Designing a nanobody against a DUF4426 protein

The target is a DUF4426 domain-containing protein from Rhizobiaceae: MRAVTTGLAILLLAASSPVHAAERLYCAAADEVLRLSIESDISASDKGKLVNFRGVVGIKDEKVPPAFRHLRFDTPVLAQQSMNDQELRLQLSSHLQDKQLVGSFELTIFVTSTRKNERFQGNYDIRISTSPDNKTPRDIVLSHGASVVCDLH

The starting binder is a nanobody: QVQLQESGGGLVQPGGSLRLSCAASGFTLELYGMSWVRQAPGEGREWVSYINPHGSRIYYADSVKGRFTIARDNVKNTLYLLMDSLKSDDTAVYYCARFNSPFVKKDFKGNADVWGQGTQVTVSS

Modelled complex:
Amino acid sequence: MRAVTTGLAILLLAASSPVHAAERLYCAAADEVLRLSIESDISASDKGKLVNFRGVVGIKDEKVPPAFRHLRFDTPVLAQQSMNDQELRLQLSSHLQDKQLVGSFELTIFVTSTRKNERFQGNYDIRISTSPDNKTPRDIVLSHGASVVCDLH
Amino acid sequence: QVQLQESGGGLVQPGGSLRLSCAASGFTLELYGMSWVRQAPGEGREWVSYINPHGSRIYYADSVKGRFTIARDNVKNTLYLLMDSLKSDDTAVYYCARFNSPFVKKDFKGNADVWGQGTQVTVSS
Repeated sequence: MRAVTTGLAILLLAASSPVHAAERLYCAAADEVLRLSIESDISASDKGKLVNFRGVVGIKDEKVPPAFRHLRFDTPVLAQQSMNDQELRLQLSSHLQDKQLVGSFELTIFVTSTRKNERFQGNYDIRISTSPDNKTPRDIVLSHGASVVCDLH
Repeated sequence: QVQLQESGGGLVQPGGSLRLSCAASGFTLELYGMSWVRQAPGEGREWVSYINPHGSRIYYADSVKGRFTIARDNVKNTLYLLMDSLKSDDTAVYYCARFNSPFVKKDFKGNADVWGQGTQVTVSS
């Protein structure tokens, strides 16, 4: 009895191969302005879509209000992503609020392949704007870019 | 002032359990990878365990796998080491350590930039 042998053999071959192809993304930066840590799973079934995306940024610049110096974020903050063998681009965007203080958080990451152990290098750009209330125009209190490194695992 | 302060050490019988705490002050624990490191009398420092900022990557030395559990509570700014099935070989001063590097490395010794003062664990019948 050799029923359904073909389907099983194909499934077994697919299941045995490239699990070490990137399953997770980790990006980090640490400099005089901030410290950043981002982690995400990578969905094989959705062609590299980032899932369980999460991150934290700690900002050292005192022009940023204390309430906005430690930011946690997750998947809803990820506005755009693109990823291929050569480059990774992320755009994060979020509203900020602490009582009457309002603002916005924008973070972009652009990194390119180093051809070494799934490592990508490039830059982040962060912009934070704030207003003391929802009636006053927002001022940019941080606009900065520096090096970031990402690893695919 | 950036500080790490361990507590929860003590004298325990073989097979016993202890929970170590490491309170961080002057910095946000969630932004850093953290380790426990121990030093037995007359020995060099031995790495015990590592946990990344998000708690999603955890590593143990082979000598403690299955018996020790590292955990972090980023809201309380505190690192933990839960030690079960303690043996006399676990007798040491235990330190928590903060890693300056934003990336995990297998050699954890050279990358720590902040150390606690240590807490003594003694496993003796």

The site lies across the target's beta strands. The binder's first loop, CDR1, meets target R35, V56 to G58, H70 and R72. CDR2 sits over target S37, E39 and R54, while CDR3 reaches target Y26, A28, R35, V149 and D151. Numbering runs sequentially along each chain, following no antibody scheme.

All structures here are modeled, so read every effect on binding as a prediction rather than a measurement. Each round mutates the template, meaning the best binder so far.

Problem. Does E30→Y strengthen or weaken the complex with the target?

Solution. It is predicted to weaken it greatly. In CDR1, E30 forms a salt bridge with target R72, hydrogen-bonds to target H70 and rests against target V56. With tyrosine, the binder finds no reliable placement, plausibly because the charge pairing is gone.

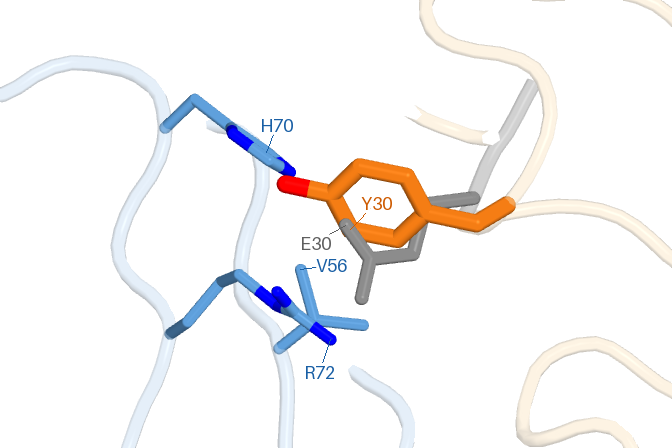
E30→Y is laid onto the template's pose near target V56, H70 and R72, with the old side chain gray, the new one orange and target residues blue. Each close-up shows one of several predicted models, with close polar atoms joined by dashes; only those that persist from model to model count as bonds in the text.

Problem. Could T28→L give the binder a tighter hold on the target?

Solution. No, the predicted hold stays similar. Leucine lies against target H70, as this CDR1 threonine does. Binder L31 and F103 lose some contacts at little apparent cost, and the template stands.

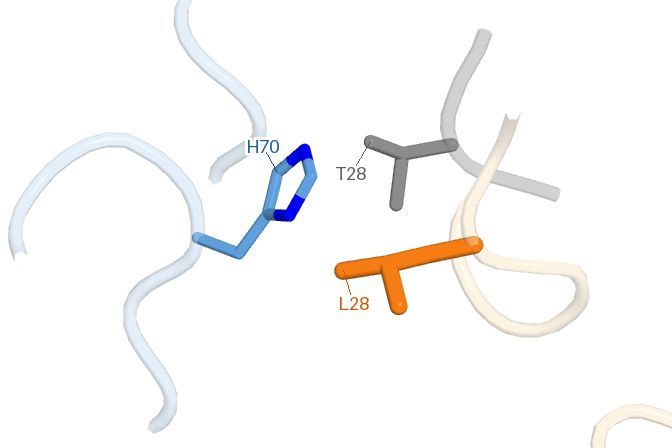
T28→L is shown beside target H70.

Problem. Is the interaction with the target likely to be reinforced by L31→V?

Solution. No, it is predicted to be undermined. In CDR1, L31 covers target V56, V57 and G58 and makes a backbone hydrogen bond with target R35. Valine leaves the binding position uncertain, perhaps because it is too short to span that patch.

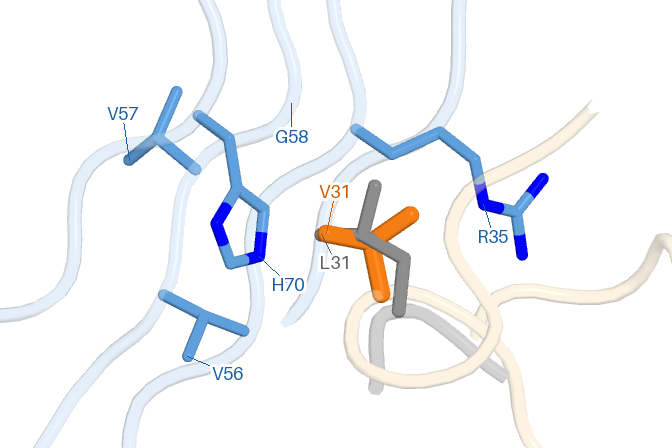
L31→V is shown with target R35, V56, V57, G58 and H70.

Problem. Would you expect T28→H/F103→M to loosen this binder's hold on the target?

Solution. No, the modeled hold tightens. Binder H28 keeps the contact with target H70 and adds a hydrogen bond to it. In CDR3, M103 touches target Y26, A28, V149 and D151, just as phenylalanine does. This round alone cannot divide the credit, and both mutations enter the template.

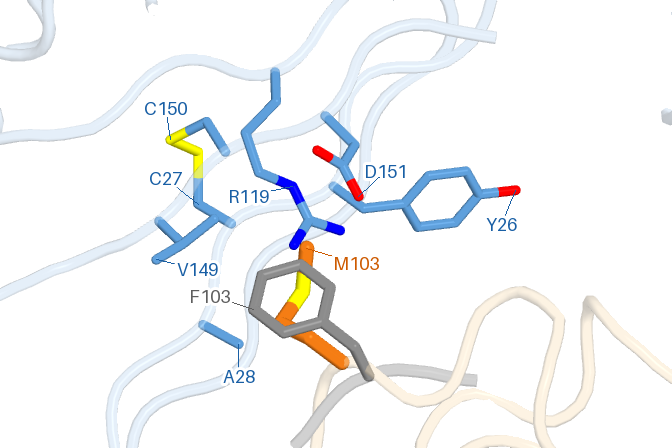
F103→M is shown among target Y26, A28, V149 and D151.

Problem. Does L31→Q make this nanobody a better binder?

Solution. No, a worse one is predicted. Glutamine keeps touching target G58 but gives up target V56 and V57. It hydrogen-bonds to target H70, while binder H28 loses its own bond there. In this template, the exchange appears unfavorable.

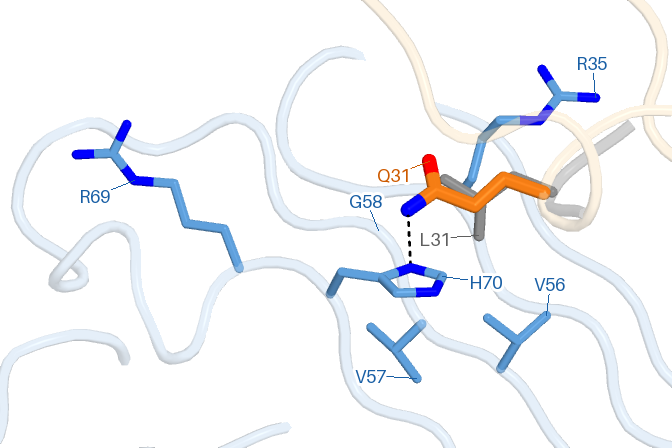
L31→Q is shown with target V56, V57, G58 and H70.

Problem. Does E30→R/S101→G strengthen or weaken the complex?

Solution. It weakens the modeled complex severely, leaving no dependable pose. Arginine replaces the salt bridge partner of target R72 with a like charge. Binder S101 only grazes target R35, but glycine could make CDR3 floppier, so either mutation may contribute.

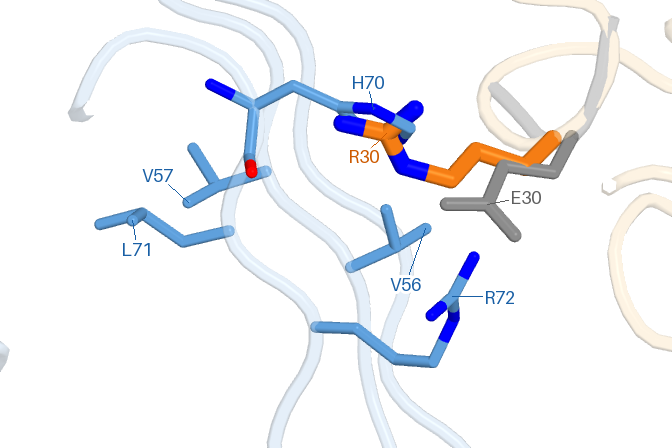
E30→R is laid onto the template's pose near target V56, H70 and R72.

Problem. Could M103→F give the binder a tighter hold?

Solution. No, the computed hold stays similar. Phenylalanine retains target A28 and V149 while letting go of Y26 and D151. Since this reversal costs so little, binder H28 probably accounts for the earlier joint gain. The template keeps M103.

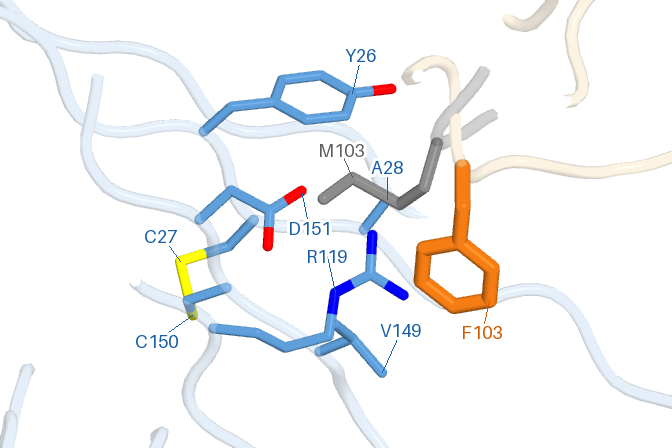
M103→F is shown among target Y26, A28, V149 and D151.

Problem. Is the interaction likely to be reinforced by M103→W/K105→F?

Solution. No, it is predicted to be left as is. Tryptophan, like phenylalanine, keeps just target A28 and V149. Nearby in CDR3, K105 merely brushes target H153, whereas F105 leans on target R119. Binder R57 also gains a salt bridge to target D151, but the changes bring no net benefit and neither mutation is kept.

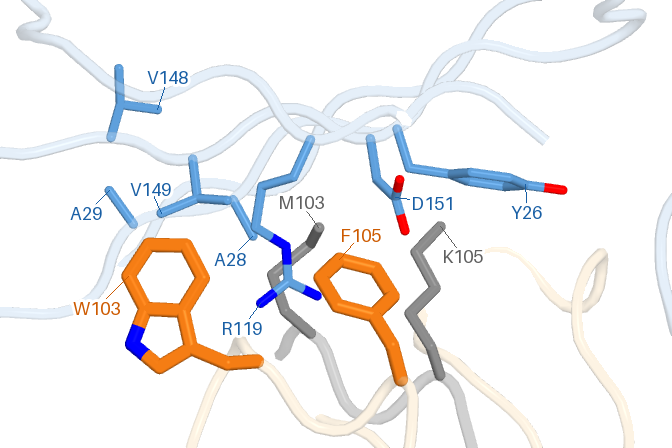
M103→W/K105→F is shown with target Y26, A28, R119, V149 and D151.

Problem. Would you expect H54→F to loosen the hold?

Solution. No, it is predicted to tighten it. In CDR2, H54 hydrogen-bonds to target S37 and touches target E39, R54 and G55. Phenylalanine gives up that bonding but keeps those neighbors, extends to target Y26, I38 and V56, and makes a backbone hydrogen bond with target R54. Elsewhere, binder L31 reaches target H70, and binder R57 pairs with target D151. Broader packing across the strands seems to outweigh the lost bonds, and F54 joins the template.

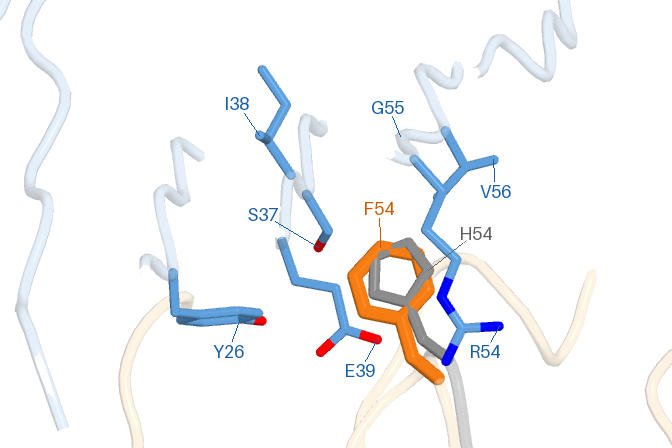
H54→F is shown against target Y26, S37, I38, E39, R54, G55 and V56.

Problem. Does E30→W make this a better binder?

Solution. No, a far worse one is predicted, with no trustworthy placement. Tryptophan is bulky and cannot replace glutamate's salt bridge to target R72. Every replacement tried here is both larger and without negative charge, so size and charge may each matter.

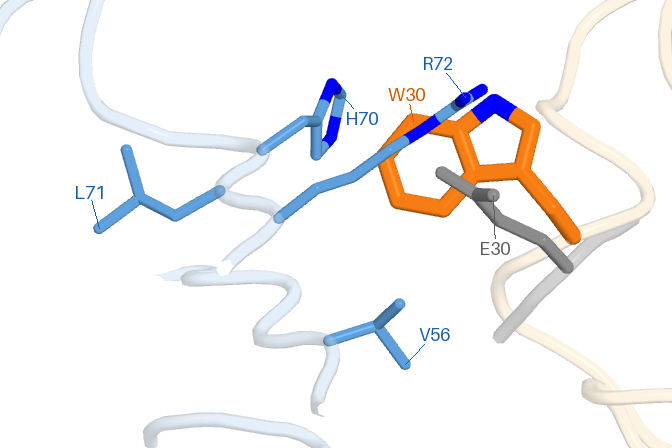
E30→W is shown near target V56, H70 and R72.

Problem. Does A112→V strengthen or weaken the complex?

Solution. It does neither in the model. This CDR3 position has no lasting contact with the target as alanine or valine, so the added bulk presumably has nothing to grip. Alanine stays.

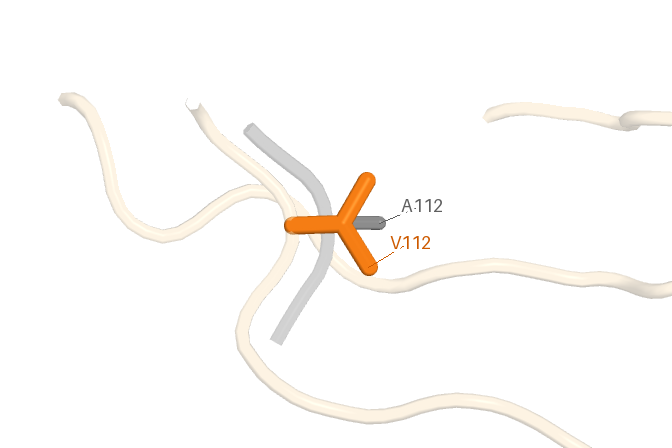
A112→V is shown with no target residue near enough to draw.

Problem. Could N100→S give the binder a tighter hold?

Solution. No, the predicted hold stays similar. Either residue at this CDR3 position makes a backbone hydrogen bond with target R35, which suggests that the side chain matters little. The template keeps N100.

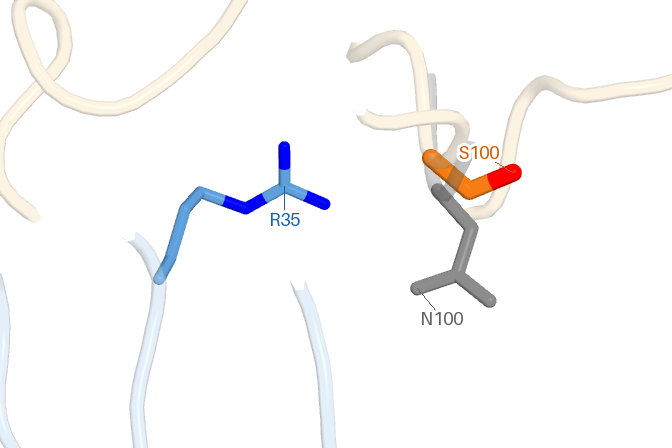
N100→S is shown beside target R35.

Problem. Is the interaction likely to be reinforced by P102→F?

Solution. No, the model has it undermined. In CDR3, P102 sits on target A28, A29 and A30. Phenylalanine trades target A30 for V149, while binder R57 loses target H153 and binder M103 loses target Y26. Compact, rigid proline may suit the alanine patch and hold its loop in shape.

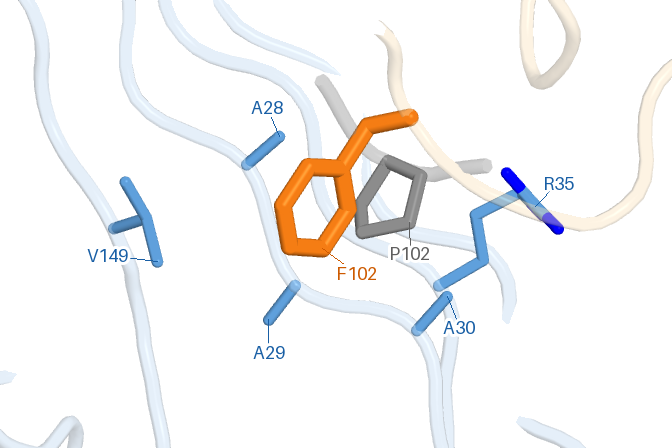
P102→F is shown with target A28, A29, A30 and V149.

Problem. Would you expect F54→S to loosen the hold?

Solution. Yes, the computed hold loosens. Serine and binder N52 both gain hydrogen bonds to target E39, but the ring's broad packing disappears, and binder R57 leaves target Y26 and H153. Again, covering this surface seems worth more than bonding to its polar groups.

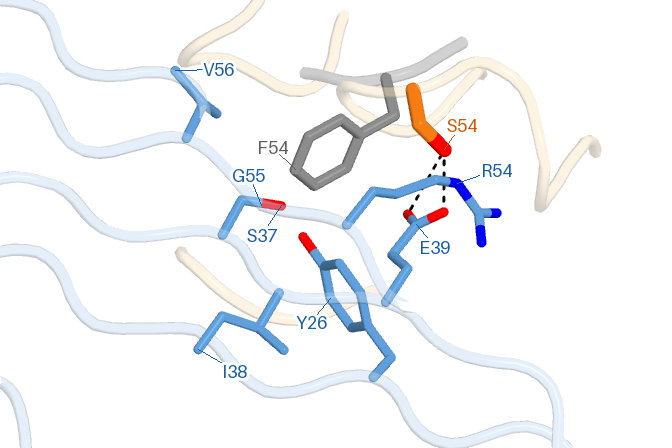
F54→S is shown against target Y26, S37, E39, R54 and V56.

Problem. Does L31→E make this a better binder?

Solution. No, it is predicted to be no different, and leucine stays. Like glutamine, glutamate leaves target V56 and V57, makes a backbone hydrogen bond with target R35, and bonds to target H70 at binder H28's expense. The contacts do not explain why it is tolerated better, though both the charge and the template differ.

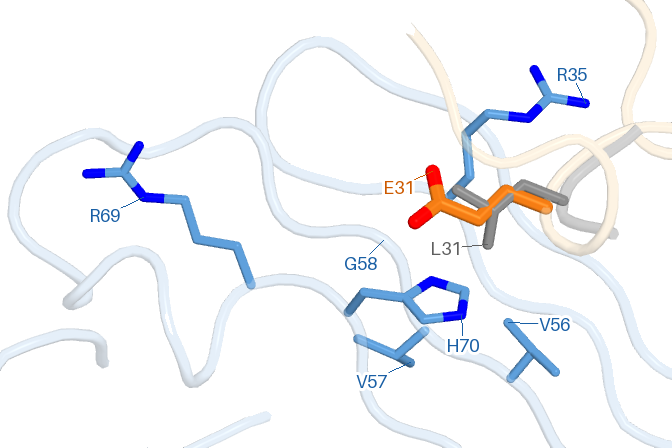
L31→E is shown with target R35, V56, V57, G58 and H70.

Problem. Does K105→Y strengthen or weaken the complex?

Solution. It strengthens the modeled complex, and Y105 enters the template. Neither lysine nor tyrosine touches the target consistently. Binder L31 regains its backbone hydrogen bond with target R35, and binder M103 reaches target C150. The effect may be indirect, but the contacts leave its cause unsettled.

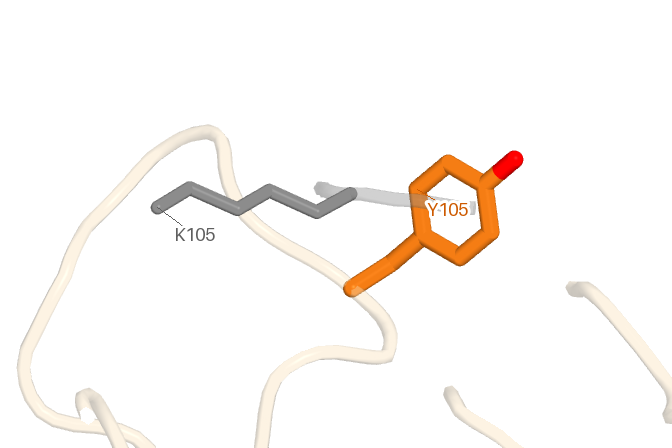
K105→Y is shown with no target residue near enough to draw.

Problem. Could N100→T give the binder a tighter hold?

Solution. No, the expected hold stays similar. Threonine preserves the backbone hydrogen bond with target R35 and loses a second bond that asparagine makes to it in this template. That extra bond appears dispensable, and the template is unchanged.

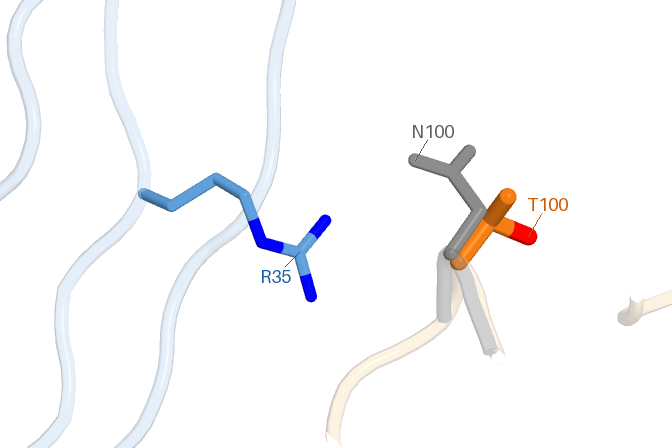
N100→T is shown beside target R35.

The best design carries T28→H/H54→F/F103→M/K105→Y. It is predicted to bind far better than the start, through a confidently modeled interface. Its sequence is: QVQLQESGGGLVQPGGSLRLSCAASGFHLELYGMSWVRQAPGEGREWVSYINPFGSRIYYADSVKGRFTIARDNVKNTLYLLMDSLKSDDTAVYYCARFNSPMVYKDFKGNADVWGQGTQVTVSS

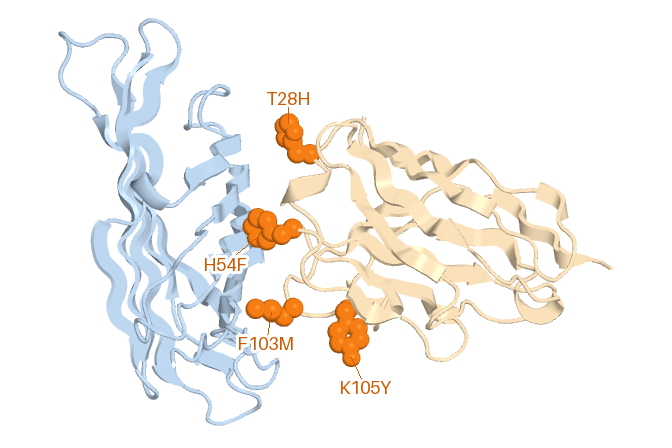
The final complex is shown with the target pale blue, the binder pale orange and the side chains of T28→H/H54→F/F103→M/K105→Y as orange spheres.

So what does this target want from a binder? In CDR1, the predictions favor glutamate at 30 to pair with target R72, and histidine at 28 to hydrogen-bond with target H70. Leucine at 31 suits target V56 to G58, although glutamate is tolerated. In CDR2, they favor phenylalanine at 54, spread across the strands around target S37 and G55.

In CDR3, they favor proline at 102 on the target's alanine patch and, for unclear reasons, tyrosine at 105. Binder position 103 accepts several large nonpolar side chains against target V149, and position 100 accepts small polar ones that preserve the backbone bond with target R35.

What the predictions discourage in the binder is a bulky neutral or positive residue at 30, valine or glutamine at 31, a small polar residue such as serine at 54, and phenylalanine in place of proline at 102.